# A nanobody against CbbY

The target is protein CbbY from Bacteroidales, possibly a single domain of it: MVSRSKPDPEGYLLGAKEIGLSADDCVVVEDSLQGLRAGKAAGAKVIGIATTLSRKEIEADADIVFDSISDVTTEILRNI

The starting binder is a 112-residue nanobody: EVQLVESGGGLVQAGGSLRLSCVASGILVRTNSLAWYRQPPGNERDWVATIFYGVKEYADSVKGRFTVSRDNAKNTLYLQMNSLEPEDTATYYCWDRENNIWGQGTLVTVSS

Computed backbone of the complex, before any changes:
């Protein structure tokens, strides 16, 4: 249940709790500031995708930034 | 109190190498998202490299020449810079993204 406007970590925290994970065990992949900030506020590891927004626009809100979602491989995810 | 202190800059001939250090206190380099940026004289600060857990990412202009790494025991971030070019001349800063803290910078001058 989410009761606040974006950016609000509550949705990510509720989702993680439902599957028995803490938020810091989860990885969020986002290309929007609202999504990046919600993931960061929830304590998740946050990957930013610099497609719609530039790296400069999202870098403060992501733990690491890639230029394309295709760069986020299973190997990348395993090493976070 | 979070602090980042860069060192290792200096004057080097084109084609040479330098290793920069960023000693951190108040955070753990093992878990934080840490980055190197550089500011060429008279220009904006540009992203160079990021390290986050086991993942490293580099700006296209430095791929294959620069390597970011860390020593968790010394709580220190490193930037190994090889095959330096005059265009690499800049003040280099480390950045802790989580706390938005920058170091004071260390100047690298690459002469032709």
């Amino acid at each position: 249940m989410v009761s606040r406007s974006k950016p609000d970590p509550e949705g990510y925290l509720l989702g993680a709790k439902e599957i028995g994970l803490s938020a810091d065990d989860c990885v969020v992949v986002e290309d929007s500031l609202q999504g990046l900030r919600a993931g960061k506020a929830a304590g998740a590891k946050v990957i930013g995708i610099a497609t719609t927004l530039s790296r400069k626009e999202i870098e403060a809100d992501a733990d690491i930034v890639f230029d394309s979602i295709s760069d986020v491989t299973t190997e990348i995810l395993r090493n976070i | 109190e979070v602090q980042l202190v860069e060192s290792g800059g200096g004057l080097v001939q084109a084609g040479g190498s330098l290793r920069l250090s960023c000693v951190a206190s108040g955070i753990l380099v093992r878990t934080n998202s840490l980055a190197w940026y550089r500011q060429p004289p008279g220009n904006e600060r540009d992203w160079v490299a990021t390290i986050f857990y086991g993942v490293k990412e580099y700006a296209d202009s430095v791929k294959g020449r620069f390597t970011v790494s860390r020593d968790n025991a010394k709580n220190t971030l490193y930037l190994q810079m090889n095959s330096l070019e005059p265009e690499d001349t800049a003040t280099y800063y480390c950045w802790d993204r989580e706390n938005n803290i920058w170091g004071q910078g260390t100047l690298v001058t690459v002469s032709s």

The site includes the target's acidic E59 and D63 and a hydrophobic patch formed by I64, F66, I76 and I80. Every structure and binding outcome here is computed, and none is measured.

Numbering is sequential along each chain, not an antibody scheme. Changed residues belong to the binder, and the residues they touch belong to the target. Each round modifies the current lead, initially the starting design, and a change is carried forward only where stated.

## CDR2 and neighbouring contacts

Q: In CDR2, F52 rests on K45, D63 and I80, while V55 contacts I64, I76, N79 and I80. How does F52→G with V55→I rate for binding?

A: Very harmful, most likely. No reliable pose emerges. Glycine removes a ring and isoleucine adds bulk, and either could be responsible.

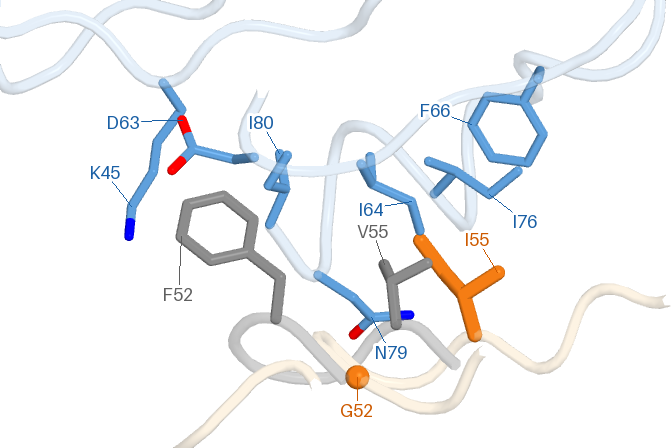
F52→G and V55→I near target K45, D63, I64 and I80, with old side chains gray, new ones orange and target residues blue. Dashes in these pictures mark polar contacts in a single prediction; some don't hold up in repeat predictions, and the text doesn't count them.

Q: G54 in CDR2 shares a backbone hydrogen bond with N79. R97 in CDR3 touches A60, A62 and D63 and hydrogen-bonds to the A62 backbone. Is G54→K with R97→Y worse at binding than the current lead?

A: Yes, it is predicted to be worse. Both hydrogen bonds survive, K54 leans on N79, Y97 also reaches K40 and D61, and binder R45 gains a backbone hydrogen bond to target K56. These added contacts do not explain the decline.

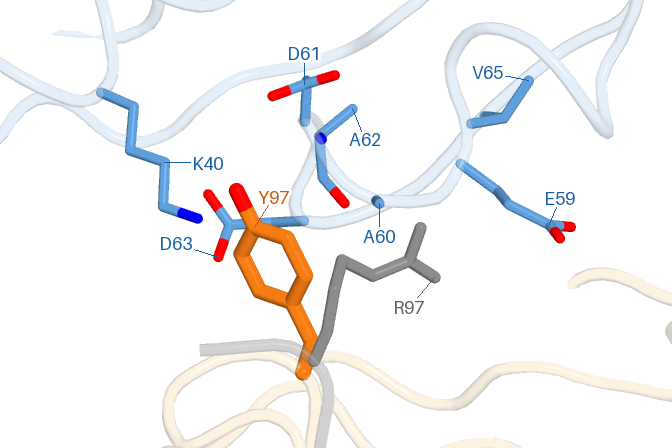
R97→Y beside target K40 and E59 through D63.

Q: Y53 in CDR2 lies against K45 and I80. Does Y53→F outperform the current lead?

A: No, it is expected to underperform. F53 keeps K45 but loses I80. Only the hydroxyl is removed, so that group may help seat the ring.

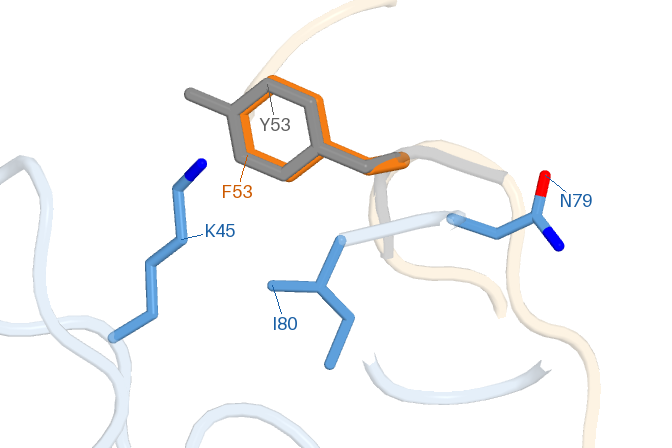
Y53→F near target K45, N79 and I80.

Q: T50 in CDR2 touches I64, and Y53 spans K45 and I80. Would T50→V with Y53→V hurt binding?

A: Yes, it is predicted to hurt. V50 still meets I64, but V53 contacts only I80. Valine may be too short to span both partners, though T50→V could also contribute.

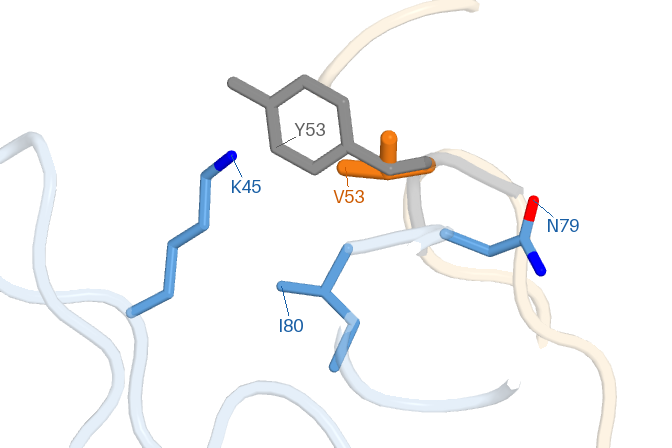
Y53→V near target K45, N79 and I80.

Q: Y53 covers K45 and I80, and R97 covers A60, A62 and D63. Is binding enhanced by Y53→R with R97→Y?

A: No, predicted binding is diminished. R53 keeps I80 but brings positive charge near K45, which plausibly repels it. Y97 touches E59, A62 and D63 without the backbone hydrogen bond, so both changes are suspects.

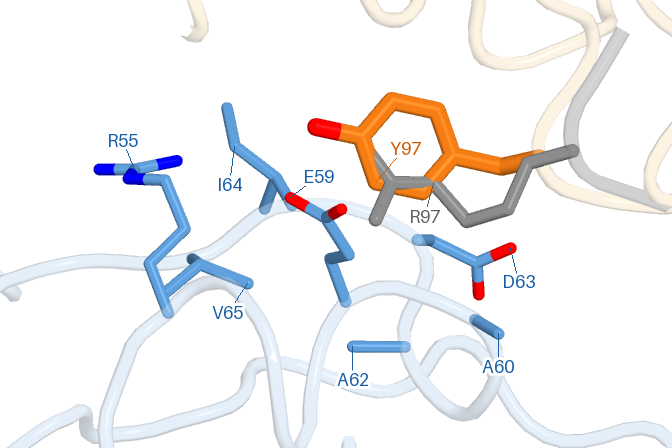
R97→Y beside target E59, A60, A62 and D63.

Q: V55 nestles among I64, I76, N79 and I80. How does V55→W rate?

A: Very harmful, most likely. The model cannot place the binder with confidence. Tryptophan is hydrophobic, but probably too large for this space.

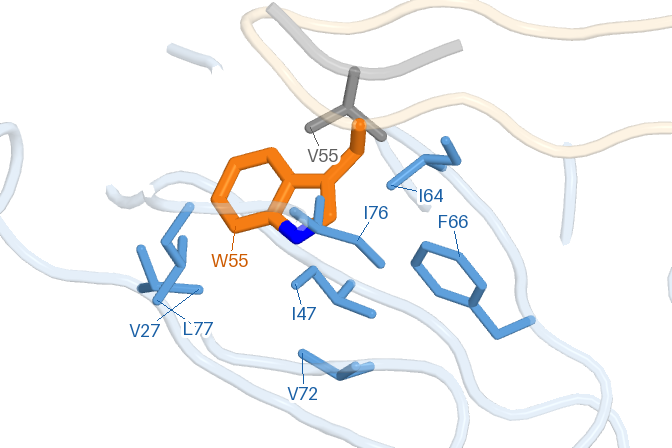
V55→W among target I47, I64, F66, I76 and L77.

## Around target D63

Q: S33 in CDR1 sits against D63 and hydrogen-bonds to its backbone. Is S33→E worse at binding than the current lead?

A: Yes, far worse in the prediction, with no dependable pose. Glutamate likely crowds the spot while setting one negative charge beside another.

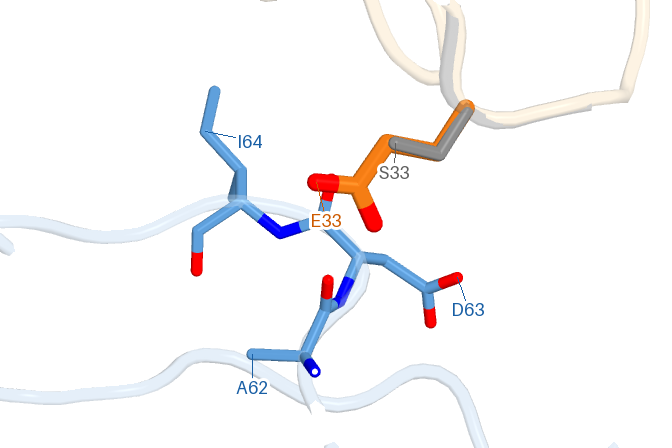
S33→E laid onto the earlier design's pose, near target A62, D63 and I64.

Q: R97 lies along A60, A62 and D63, bonded to the A62 backbone. Does R97→Q outperform the current lead?

A: No, it is predicted to underperform badly, and its placement is uncertain. Glutamine may offer too little surface, and has no charge to complement this acidic loop.

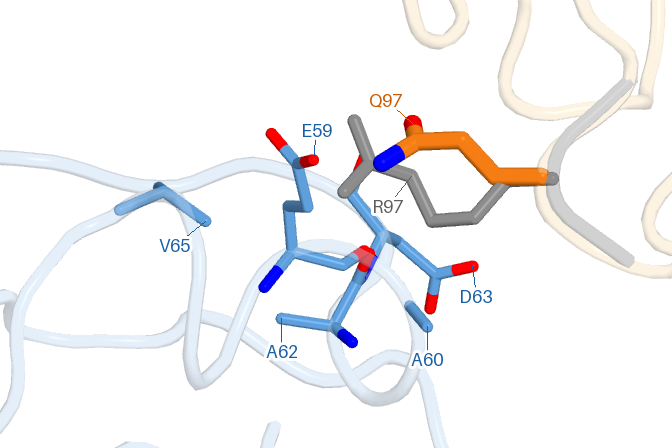
R97→Q laid onto the earlier design's pose, near target E59, A60, A62 and D63.

Q: The hydroxyl-bearing S33 hydrogen-bonds to the D63 backbone. Would S33→Y hurt binding?

A: Yes, it is predicted to hurt severely. No convincing complex forms. Tyrosine has a hydroxyl too, but probably holds it too far out, on a ring that does not fit.

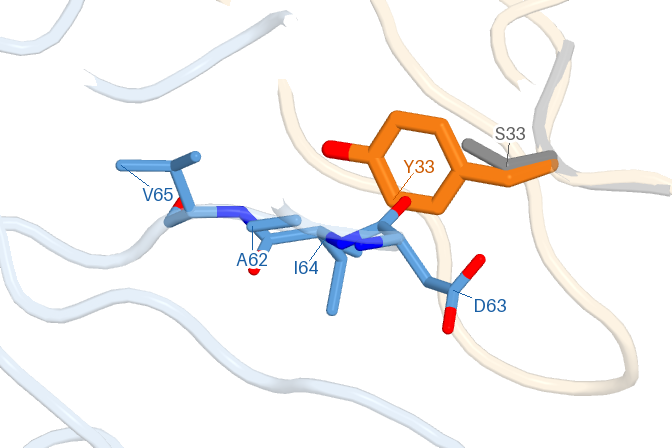
S33→Y laid onto the earlier design's pose, near target A62 through V65.

Q: F52 contacts K45, D63 and I80, and V55 sits in the hydrophobic patch. Is binding enhanced by F52→H with V55→I?

A: No, predicted binding is greatly diminished, with no trustworthy pose. The more polar histidine may pack poorly. However, both rounds that change F52 include V55→I, so the blame cannot be assigned.

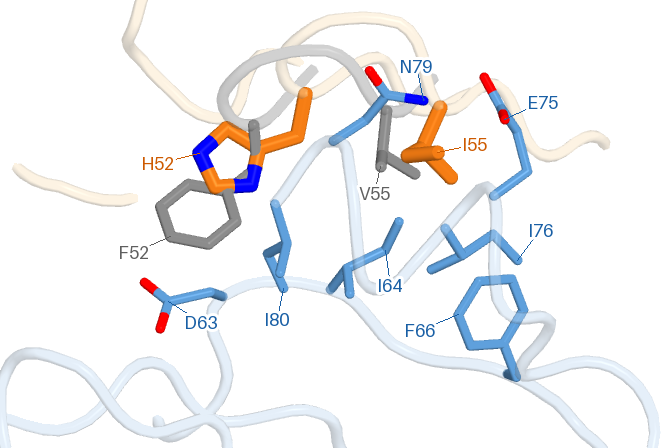
F52→H and V55→I near target D63, I64, I76 and I80.

Q: S33 both touches and hydrogen-bonds to D63. How does S33→F rate?

A: Very harmful, most likely, and again the pose is unresolved. Charged, polar and nonpolar replacements have all fared badly here, which points to their shared bulk.

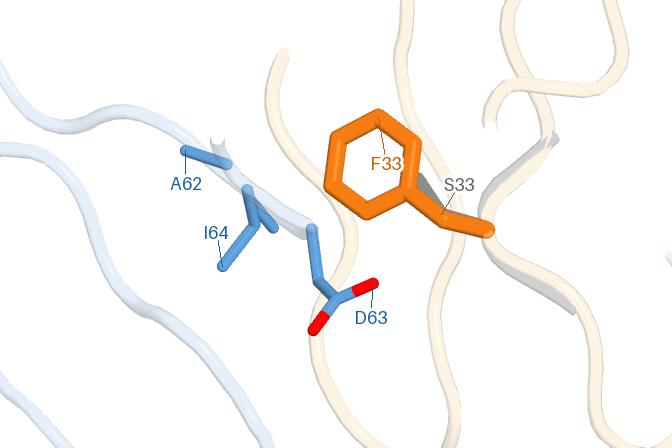
S33→F laid onto the earlier design's pose, near target A62, D63 and I64.

Q: Y53 meets K45 and I80, while R97 meets A60, A62 and D63. Is Y53→W with R97→Y worse at binding than the current lead?

A: Yes, it is computed to be far worse, with no credible pose. The other R97→Y variants still dock, so the larger ring at 53 may be the problem, though it is not tested alone.

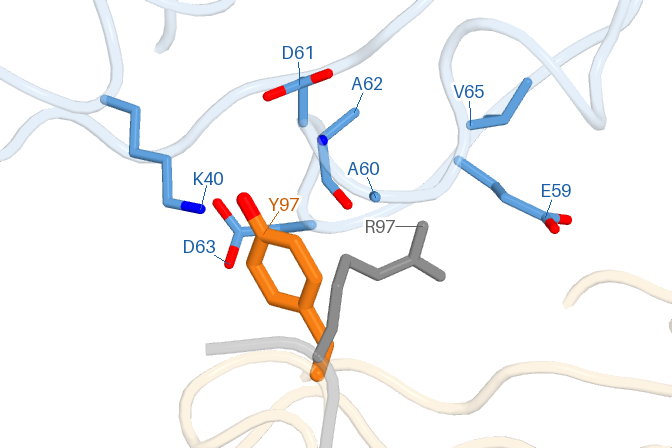
R97→Y beside target K40 and E59 through D63.

## The target strand at I64 and F66

Q: E57 in CDR2 lies on I64 and F66. Does E57→V outperform the current lead?

A: Yes, it is predicted to outperform. V57 touches the same residues, so the gain probably comes from replacing a charge with a nonpolar group on a hydrophobic surface. E57→V is carried forward in the new current lead.

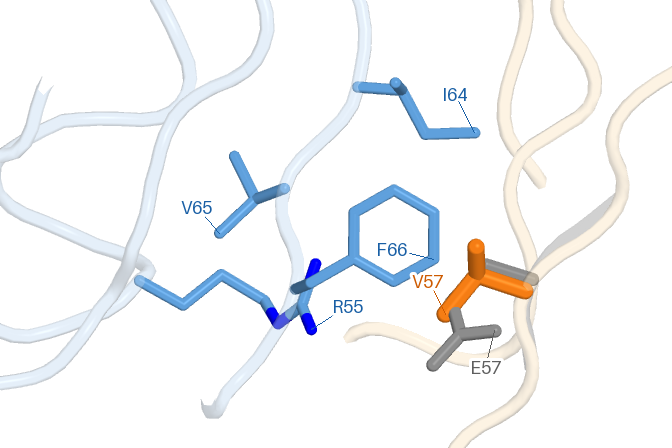
E57→V near target R55, I64, V65 and F66.

## CDR3 and its surroundings

Q: E98 in CDR3 has no lasting contact with the target. Would E98→R hurt binding?

A: No, it likely has no real effect. R98 also finds no stable partner, which may explain the result, although binder R97 now touches target E59. The current lead keeps E98.

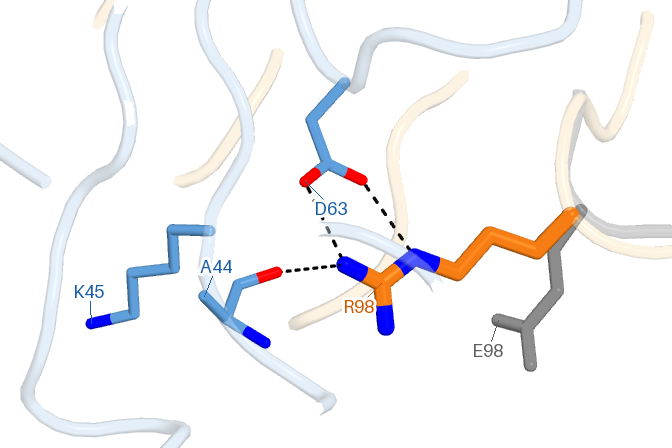
E98→R near target A44, K45 and D63.

Q: S33 still holds the D63 backbone. Is binding enhanced by S33→G?

A: No, predicted binding is diminished, though less than with the bulky replacements. G33 makes no consistent contact. Glycine presumably avoids crowding but gives up serine's hydrogen bond.

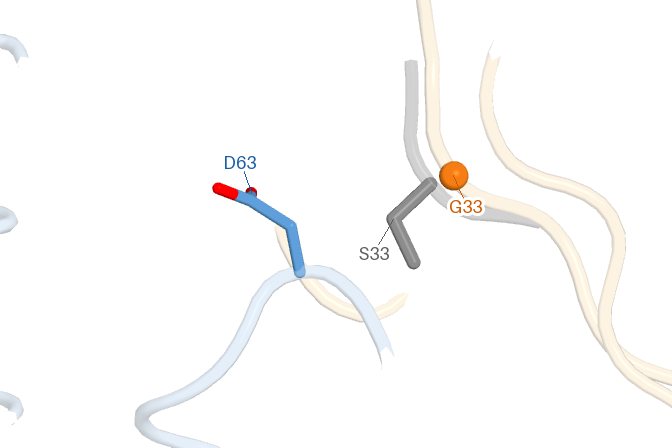
S33→G beside target D63.

Q: Y53 rests on K45 and I80. In the current lead, R97 lies along A60, A62 and D63, hydrogen-bonds to the A60 and A62 backbones and forms a salt bridge with D63, close to the like-charged K40. How does Y53→E with R97→G rate?

A: Very harmful, most likely. No reliable pose remains. Losing both large side chains probably strips away too much packing, but their effects cannot be separated.

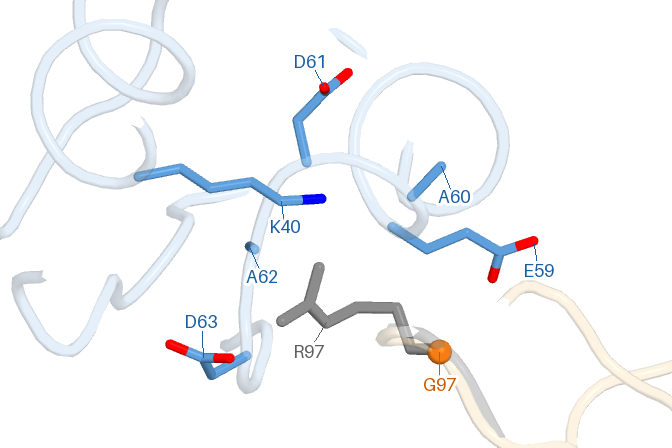
R97→G laid onto the earlier design's pose, near target K40 and E59 through D63.

Q: R97 pairs with D63 and the nearby backbone, close to K40, while E98 has no regular partner. Is R97→F with E98→R worse at binding than the current lead?

A: No, it is predicted to be better. F97 spreads across K40 and A60 through D63. R98 takes over the D63 salt bridge and hydrogen-bonds to the K40 and A44 backbones. Binder R45 gains a backbone hydrogen bond to target K56, while binder W95 loses contact with target E59.

E98→R alone makes little difference, so the pair may cooperate, with the ring supplying packing and freeing D63 for the new arginine. R97→F is never tested alone. Both changes are carried forward.

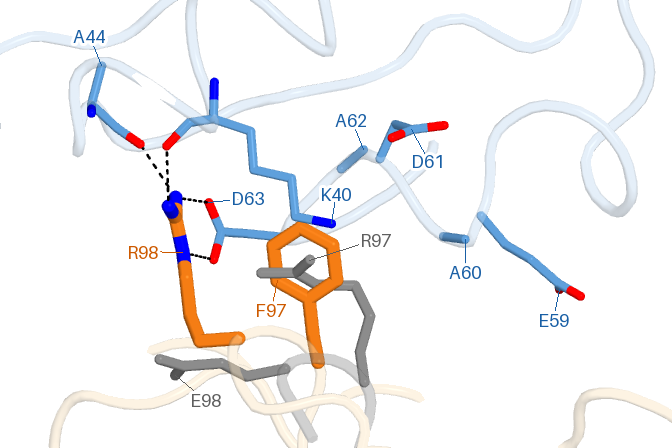
R97→F and E98→R near target K40, A44 and E59 through D63.

## What this target wants

The best design carries E57→V, R97→F and E98→R, and is predicted to bind far better than the start, in a confidently modelled pose: EVQLVESGGGLVQAGGSLRLSCVASGILVRTNSLAWYRQPPGNERDWVATIFYGVKVYADSVKGRFTVSRDNAKNTLYLQMNSLEPEDTATYYCWDFRNNIWGQGTLVTVSS

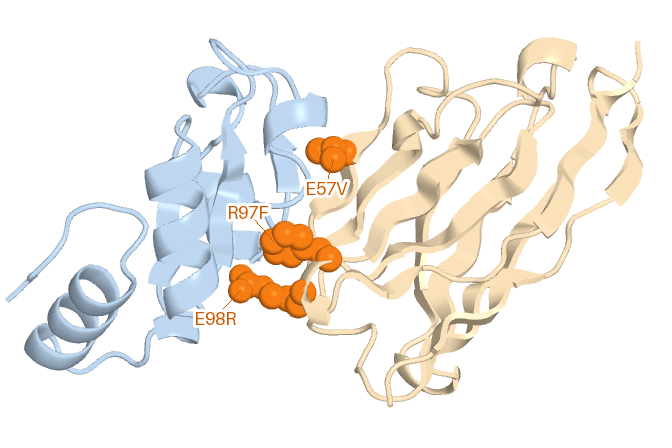
The whole final complex, with the target pale blue, the binder pale orange and side chains that differ from the start as orange spheres.

On the target's hydrophobic patch, the predictions favor compact nonpolar side chains, with valine at binder positions 55 and 57. They favor tyrosine at 53, spanning target K45 and I80. Binder F52 and the G54 backbone bond to target N79 stay in place, though neither position is changed alone. The same caution applies to binder T50, while the framework contacts of Y37 with target E59 and W47 with target R55 are untested.

Around target D63, the predictions favor a small hydrogen-bonding serine at binder position 33, and phenylalanine at 97 combined with arginine at 98. They disfavor bulk or glycine at 33, tryptophan at 55, a charged glutamate at 57, removal of the hydroxyl at 53, and glutamine at 97.